# Nanobody mutations at the surface of a YhcG N-terminal domain

The target was a bacterial YhcG N-terminal domain-containing protein, and the binder was a 113-residue nanobody (VHH).

Target sequence: MEIAHISQEYIQAVKDIKSAILKSRYAAAKQANKELLKLYYSVGGYVSAHSRDGYWGSNAIESIAKGLQQELPGLRGFSARNIKNMRMFYEQWSP

Starting nanobody: DVQLVESGGGLVQPGGSLRLSCAASESISDDDMMAWYRQGPGEQRELVAVIFPGDFTKYADSVKGRFTISRDNAKNMVYLLMSNLRPEDTAVYYCNRLSEKPWGQGTQVTVSS

Modelled complex:
């Protein structure tokens, strides 16, 4: 019966294409997370070097966070609190 | 100011599992970095796990593959699922918004035969 064979071919094609889609989505998400981690380390290191050596005033991180919001409206995750967290993350978990 | 209360600790045998919970007094945003710390007997407090904006995670090498941090923003909860526990995991565990103070009471985890 040729009809059953054709139906089986479509089922397998869907499985194969689904697998390829999911693999691609996972790889893209994994790469995005790597880039965000690199960014957070870089910001943390920059802030660590400038704030811990006493070159910056006591409100520097707050001012930077405000400036980032002005330059990149809608930016998420770069509050003054999170920038301080990136500094601590860098200092405790430097590779 | 958000209040964070840790719970779920206890005495377990080596190889056992526990899930720690961290209840927040108000909403935790998915934009917040959240972390679990621990302090073992006579040791300095160390960062164990971090969950970042966008919910990707990072772990201390000593717990990688055994611990999982997660959060449920609908319930204002952060979790630490600990599996394959070892005696060196014995510590008071703290949840925190990283550099935010003050620290909570923590929850004691003791891994002993």

The site was mostly helical. It combined hydrophobic target residues (Leu36, Leu37, Tyr40, Met88, Phe89, Trp93) with polar and basic ones (Asn33, Arg81, Asn82, Asn85), along with a loop bearing Arg76 and Gly77. Residues are numbered sequentially along each chain, without an antibody numbering scheme. All structures were modelled, and every statement about binding is a prediction from those models rather than a measurement.

## 1. Tyrosine in place of Phe52

With tyrosine in place of Phe52 in the binder's CDR2, the variant ranked lower than the starting design. Phenylalanine had packed against target Tyr40 and Phe89. The mutation added only a hydroxyl group, but the complex could not be modelled with confidence, so the contacts offered no explanation.

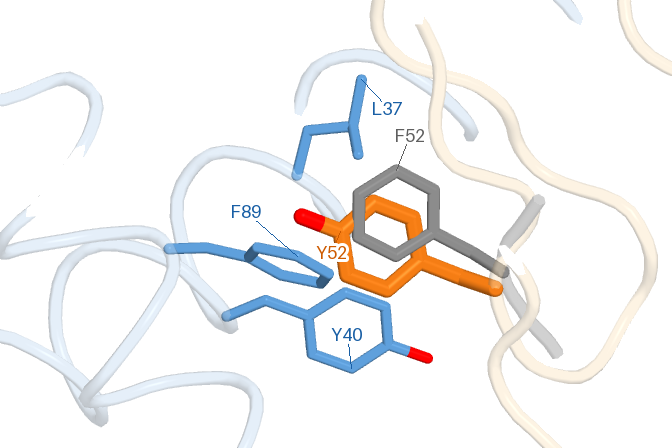
Tyrosine in place of Phe52 near target Leu37, Tyr40 and Phe89, with the old side chain gray, the new one orange and target residues blue. The close-ups each come from a single predicted structure, whose polar contacts are dashed; the description keeps to bonds found in a majority of the models.

## 2. Tryptophan in place of Leu98

Tryptophan in place of Leu98, in CDR3, left predicted binding unchanged. Leucine had rested on target Asn85, whereas tryptophan lay against Arg81. An aromatic ring can pair well with arginine, but exchanging one contact for the other brought no evident gain, and the starting design was retained.

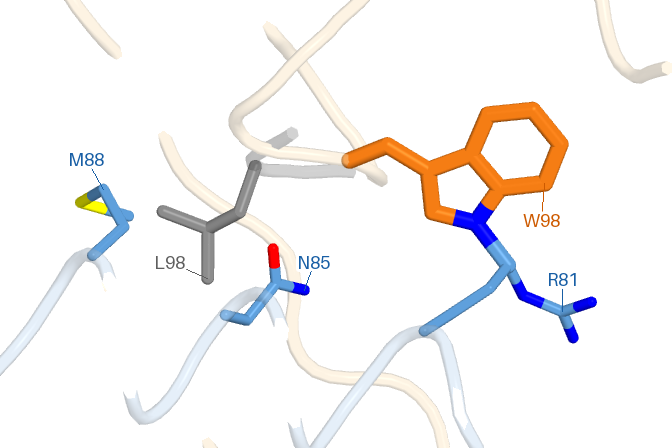
Tryptophan in place of Leu98, with target Arg81, Asn85 and Met88.

## 3. Histidine in place of Phe52

Histidine in place of Phe52 gave a poorer predicted binder than the starting design. A smaller, more polar ring may be less suited to target Tyr40 and Phe89, although no reliable pose emerged against which to check that idea.

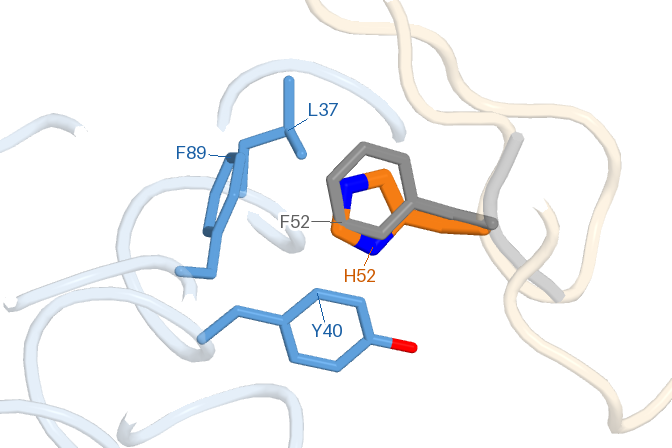
Histidine in place of Phe52, with target Leu37, Tyr40 and Phe89.

## 4. Isoleucine in place of Phe56

Predicted binding was improved by isoleucine in place of Phe56, in CDR2. Isoleucine preserved the packing against target Asn33, Leu36 and Leu37 but no longer reached Tyr40, while binder Met33 gained contact with target Met86. A compact aliphatic side chain may have fitted the leucines better and let the neighbouring surfaces settle together. This variant became the best design so far.

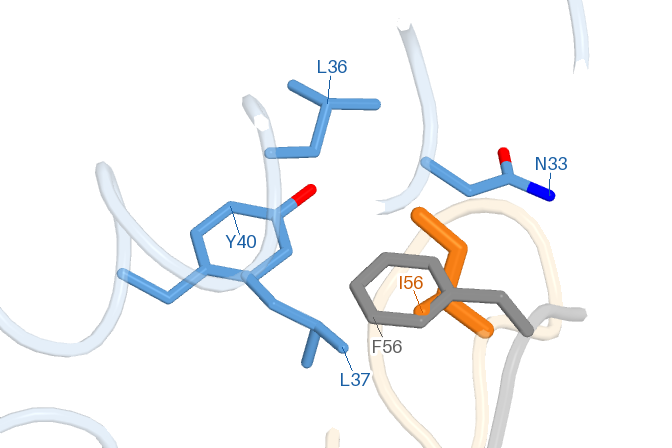
Isoleucine in place of Phe56, with target Asn33, Leu36, Leu37 and Tyr40.

## 5. Asparagine in place of Ser99

The variant with asparagine in place of Ser99, in CDR3, ranked level with the best design so far. Serine's hydrogen bonds to target Asn85 gave way to packing on Met88. Binder Met33 lost contact with target Met86, and binder Leu98 with target Met88. These rearrangements had little net effect, and serine was kept.

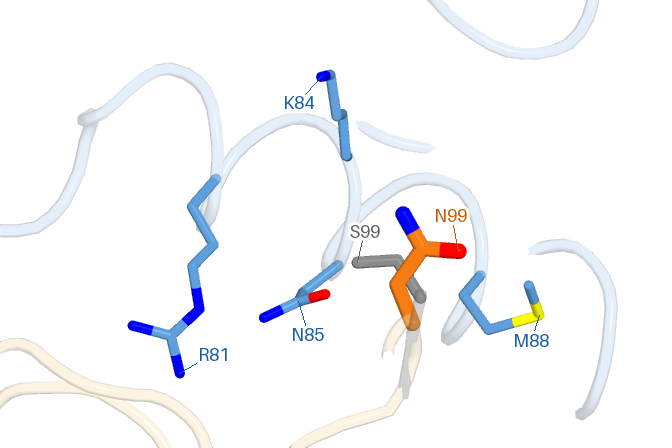
Asparagine in place of Ser99, with target Arg81, Lys84, Asn85 and Met88.

## 6. Glutamine in place of Leu98

Glutamine in place of Leu98 produced a better predicted binder. In the Ile56 design, leucine had touched target Asn85, Met88 and Phe89; glutamine instead lay along Arg81. The binder's framework also shifted: Tyr37 exchanged its contacts with target Gln92 for packing on Met88, Leu47 formed a backbone hydrogen bond with Gln92, and Ala60 met Trp93. Binder Asp31 lost contact with target Gly77.

Because tryptophan had also reached Arg81 without benefit, the gain may have come from the altered seating of the framework. Gln98 was carried forward with Ile56.

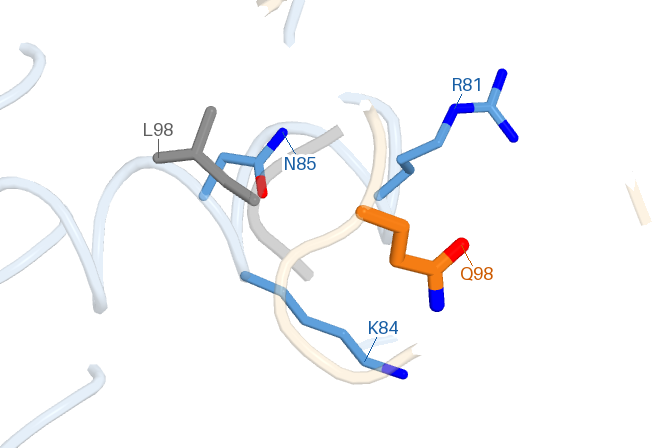
Glutamine in place of Leu98, with target Arg81, Lys84 and Asn85 and the previous binder superimposed on the new pose.

## 7. Tyrosine in place of Pro53

Tyrosine in place of Pro53, in CDR2, reduced predicted binding. Proline had only grazed target Tyr40, Gly77 and Asn82, whereas tyrosine packed on Arg76 and Gly77. Binder Lys58 gained contact with target Leu37, but binder Met33 lost target Met86. Proline restricts the backbone, and its effect on loop shape may have mattered more than the added packing. The mutation was not kept.

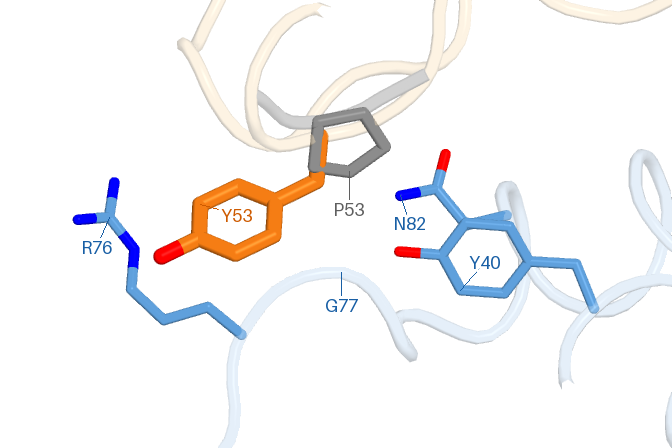
Tyrosine in place of Pro53, with target Tyr40, Arg76, Gly77 and Asn82.

## 8. Histidine in place of Ile56

With histidine in place of Ile56, the nanobody was less likely to bind, by the model. Histidine still packed on target Asn33 and Leu36 and added a hydrogen bond to Asn33, but it lost Leu37. The polar bond apparently did not compensate for poorer hydrophobic cover of the leucines, so isoleucine stayed.

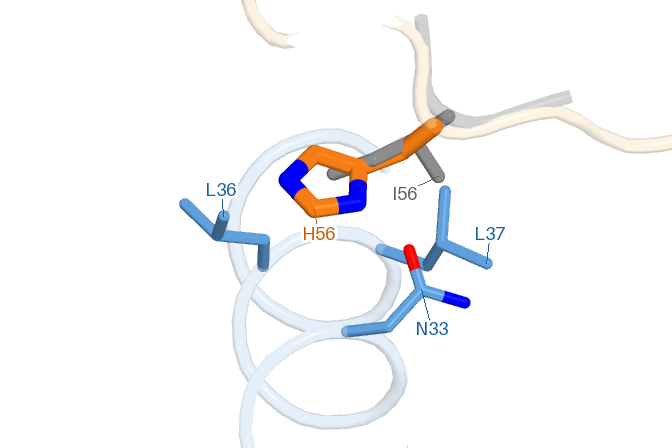
Histidine in place of Ile56, with target Asn33, Leu36 and Leu37.

## 9. Glutamine in place of Val50

The variant carrying glutamine in place of Val50, in CDR2, was predicted to bind far worse. Valine's packing on target Trp93 was replaced by a hydrogen bond to that residue. Binder Met33 reached target Tyr40, but binder Leu47 lost its backbone hydrogen bond with target Gln92. Burying a longer, polar side chain beside the indole ring was probably costly, and valine was retained.

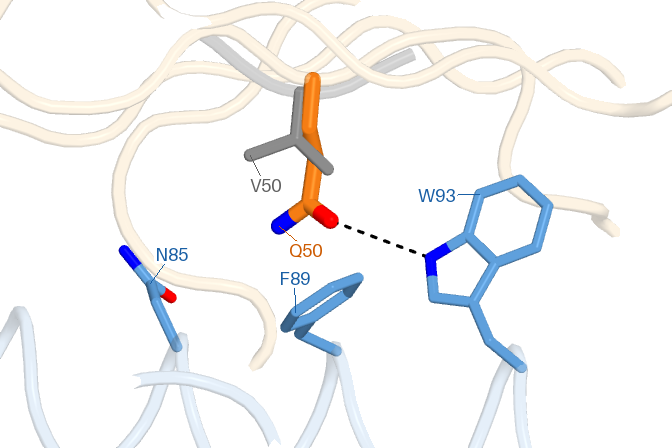
Glutamine in place of Val50, with target Asn85, Phe89 and Trp93.

## 10. Glutamate in place of Lys58

Predicted binding was essentially unchanged with glutamate in place of Lys58, in CDR2. Both side chains packed against target Phe89 and Trp93. Tolerance of a reversed charge suggested that this position contributed mainly through the hydrocarbon part of its side chain. Lysine remained.

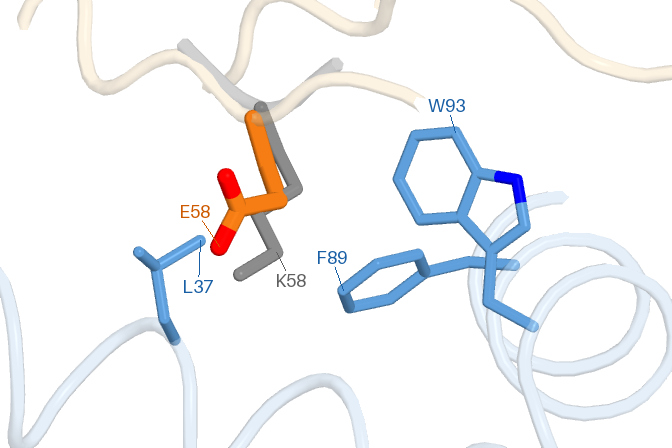
Glutamate in place of Lys58, with target Leu37, Phe89 and Trp93.

## 11. Glycine in place of Pro53

Glycine in place of Pro53 ranked lower than the best design so far and was set aside. Glycine made no consistent contact with the target. Binder Met33 moved from target Met86 to Met88, binder Val50 reached target Phe89, and binder Thr57 formed a backbone hydrogen bond with target Asn33. However, the backbone bonds from binder Leu47 and Ser99 to target Gln92 and Asn85, respectively, disappeared. As with tyrosine, removing proline may have loosened the loop and disturbed its neighbours.

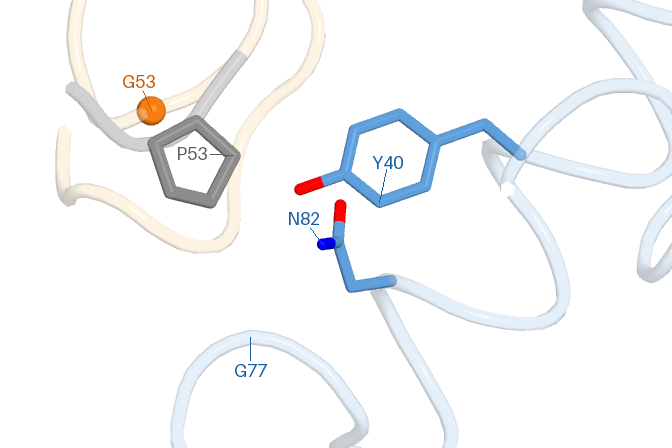
Glycine in place of Pro53, with target Tyr40, Gly77 and Asn82.

## 12. Arginine in place of Asp31

Arginine in place of Asp31, in CDR1, made the nanobody a poorer predicted binder. Packing on target Arg76 and a backbone hydrogen bond to Asn82 persisted, but the salt bridge with Arg76 was replaced by two positive charges close together. Binder Asp30 formed its own salt bridge with Arg76, apparently without making up the loss. Aspartate was kept.

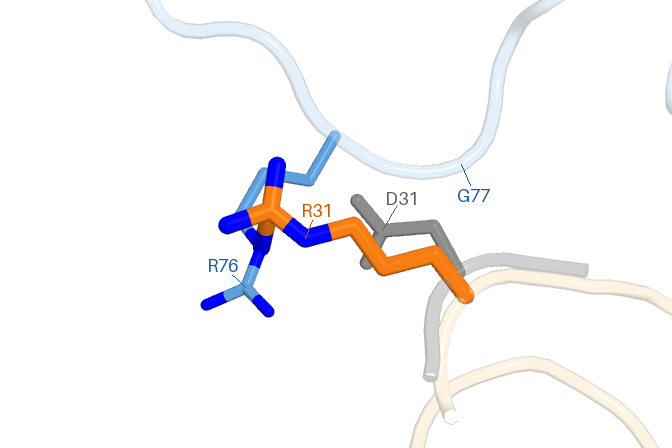
Arginine in place of Asp31, with target Arg76 and Gly77.

## 13. Phenylalanine in place of Tyr59

Phenylalanine in place of Tyr59, in CDR2, ranked about the same as the best design so far. Either ring only brushed target Trp93, so the hydroxyl group seemed to contribute little to the interface. The mutation was not adopted.

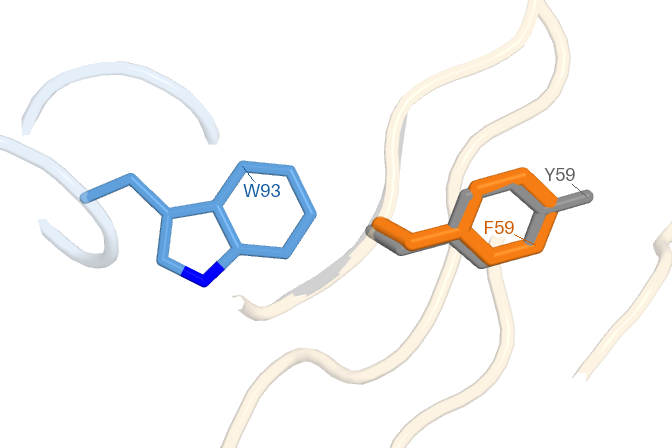
Phenylalanine in place of Tyr59, with target Trp93.

## 14. Tyrosine in place of Phe52

Tyrosine in place of Phe52, now in the design carrying Ile56 and Gln98, improved predicted binding. Like phenylalanine, it packed against target Leu37, Tyr40 and Phe89. Around it, binder Met33 gained target Tyr40 and lost Asn85, while binder Ala35 and Leu47 gained target Phe89 as binder Lys58 lost it.

The benefit may have come from this repacking around the target's aromatic rings. The same mutation had ranked lower in the starting design, so its effect appeared to depend on Ile56, Gln98 or both. This variant became the best design so far.

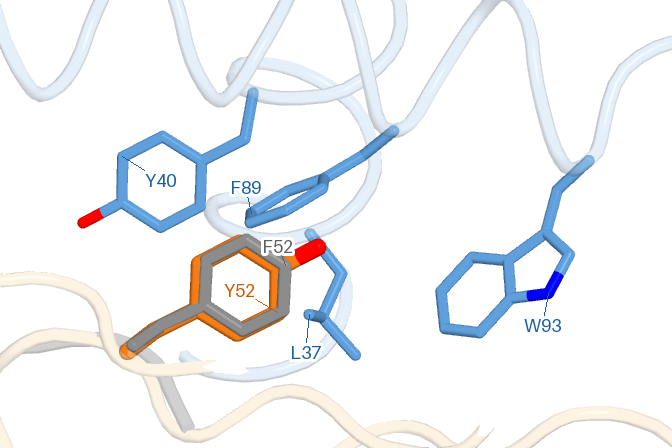
Tyrosine in place of Phe52, with target Leu37, Tyr40, Phe89 and Trp93.

## 15. Tyrosine in place of Asp31

Predicted binding was greatly reduced by tyrosine in place of Asp31. Tyrosine kept the packing on target Arg76 and the backbone bond to Asn82, but could not form the salt bridge. Although binder Ser99 gained a hydrogen bond to target Asn85, the framework contacts of Tyr37, Leu47 and Ala60 with target Met88, Gln92 and Trp93 were diminished. Added bulk may have compounded the loss of charge by shifting the binder. Aspartate stayed.

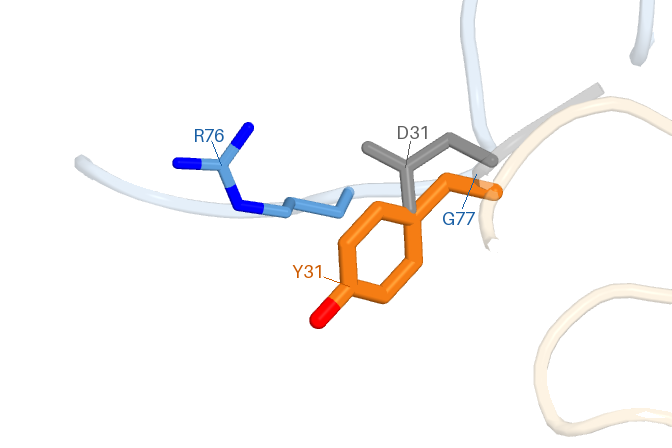
Tyrosine in place of Asp31, with target Arg76 and Gly77.

## 16. Glutamine in place of Asp31

With glutamine in place of Asp31, the variant was predicted to bind worse and was not kept. Glutamine remained against target Arg76, preserved the backbone bond to Asn82 and added a hydrogen bond to the backbone of Gly77. Binder Asp30 again paired with target Arg76, and binder Tyr37 lost target Met88. Every replacement of Asp31 had removed its salt bridge, which pointed to the negative charge as the important feature.

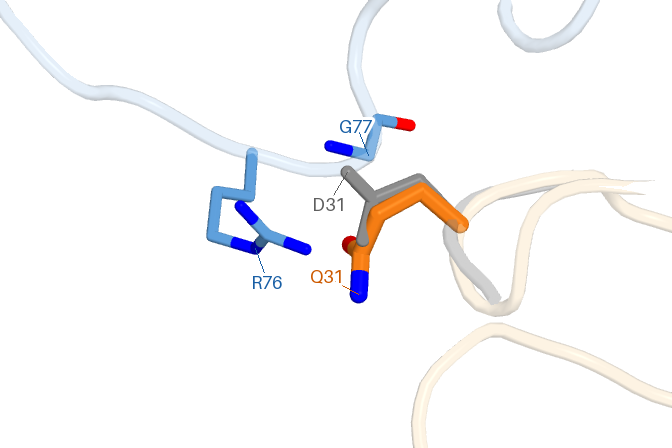
Glutamine in place of Asp31, with target Arg76 and Gly77.

## 17. Tyrosine in place of Ser99

Tyrosine in place of Ser99 made no appreciable difference to predicted binding. It packed on target Met88, as serine had, but lacked the backbone hydrogen bond to Asn85, and binder Tyr37 lost contact with target Met88. As with asparagine, the bonding to Asn85 at this position appeared dispensable. Serine was retained.

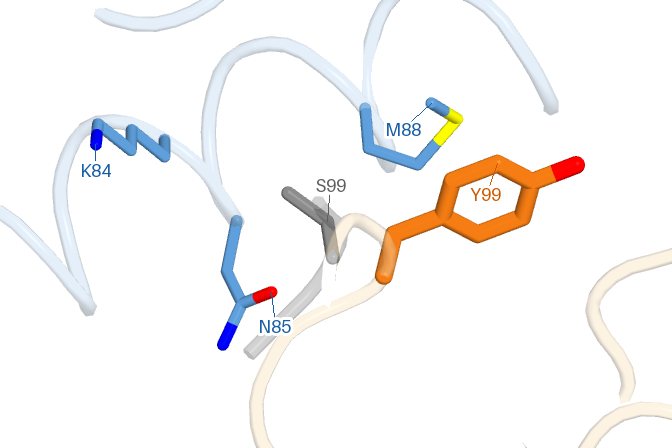
Tyrosine in place of Ser99, with target Lys84, Asn85 and Met88.

## 18. Valine in place of Tyr59

The nanobody with valine in place of Tyr59 was about as likely to bind, by the model, as the best design so far. Valine, like tyrosine, made only marginal contact with target Trp93, suggesting that the interface did not need a ring here. Tyrosine was left in place.

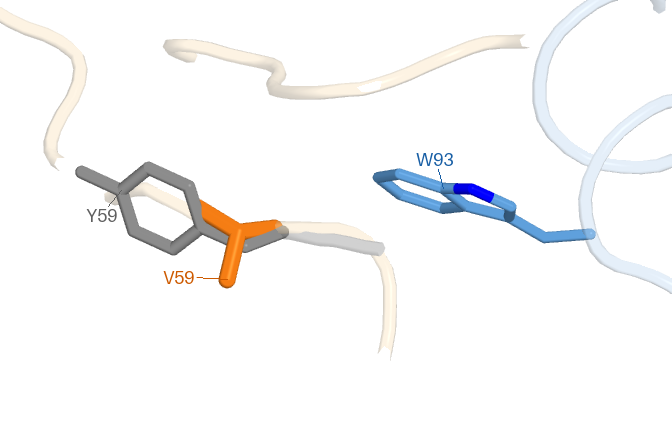
Valine in place of Tyr59, with target Trp93.

## Final design and preferences of the target

The best design overall was variant 14, which combined Tyr52, Ile56 and Gln98. It ranked far higher than the starting design, and its interface was modelled with confidence.

Final nanobody: DVQLVESGGGLVQPGGSLRLSCAASESISDDDMMAWYRQGPGEQRELVAVIYPGDITKYADSVKGRFTISRDNAKNMVYLLMSNLRPEDTAVYYCNRQSEKPWGQGTQVTVSS

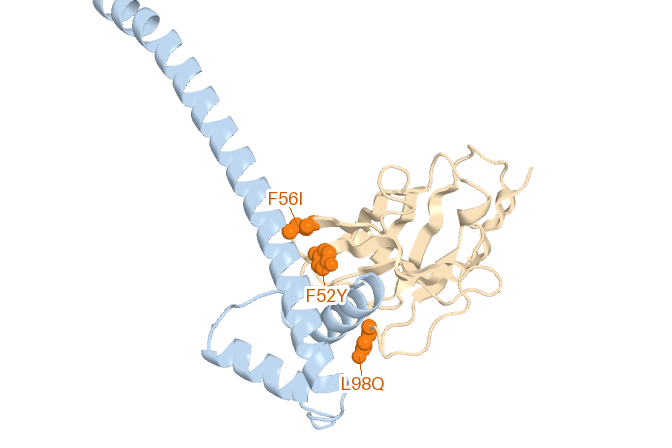
The whole final complex, with the target pale blue, the binder pale orange and the side chains that differ from the start as orange spheres.

The predictions favored close hydrophobic packing over the target's helices. Target Phe89 and Trp93 were covered by binder Met33, Ala35, Leu47, Val50, Tyr52, Lys58 and Ala60, with a small nonpolar side chain preferred to glutamine at position 50. Isoleucine at binder position 56 suited target Leu36 and Leu37 better than phenylalanine or histidine. Position 52 placed an aromatic ring against target Leu37, Tyr40 and Phe89, with tyrosine favored only in the design already carrying Ile56 and Gln98.

On the basic side of the site, the predictions favored aspartate at binder position 31, opposite target Arg76, and glutamine at position 98, beside target Arg81. Binder Asp32 and Glu100 also formed salt bridges with target Arg81 and Arg87, respectively, although neither was varied. Binder positions 58, 59 and 99 tolerated the mutations tried. The changes to avoid, by the model, were removing the charge of Asp31, replacing Pro53, and trading hydrophobic packing for a hydrogen bond at position 50 or 56.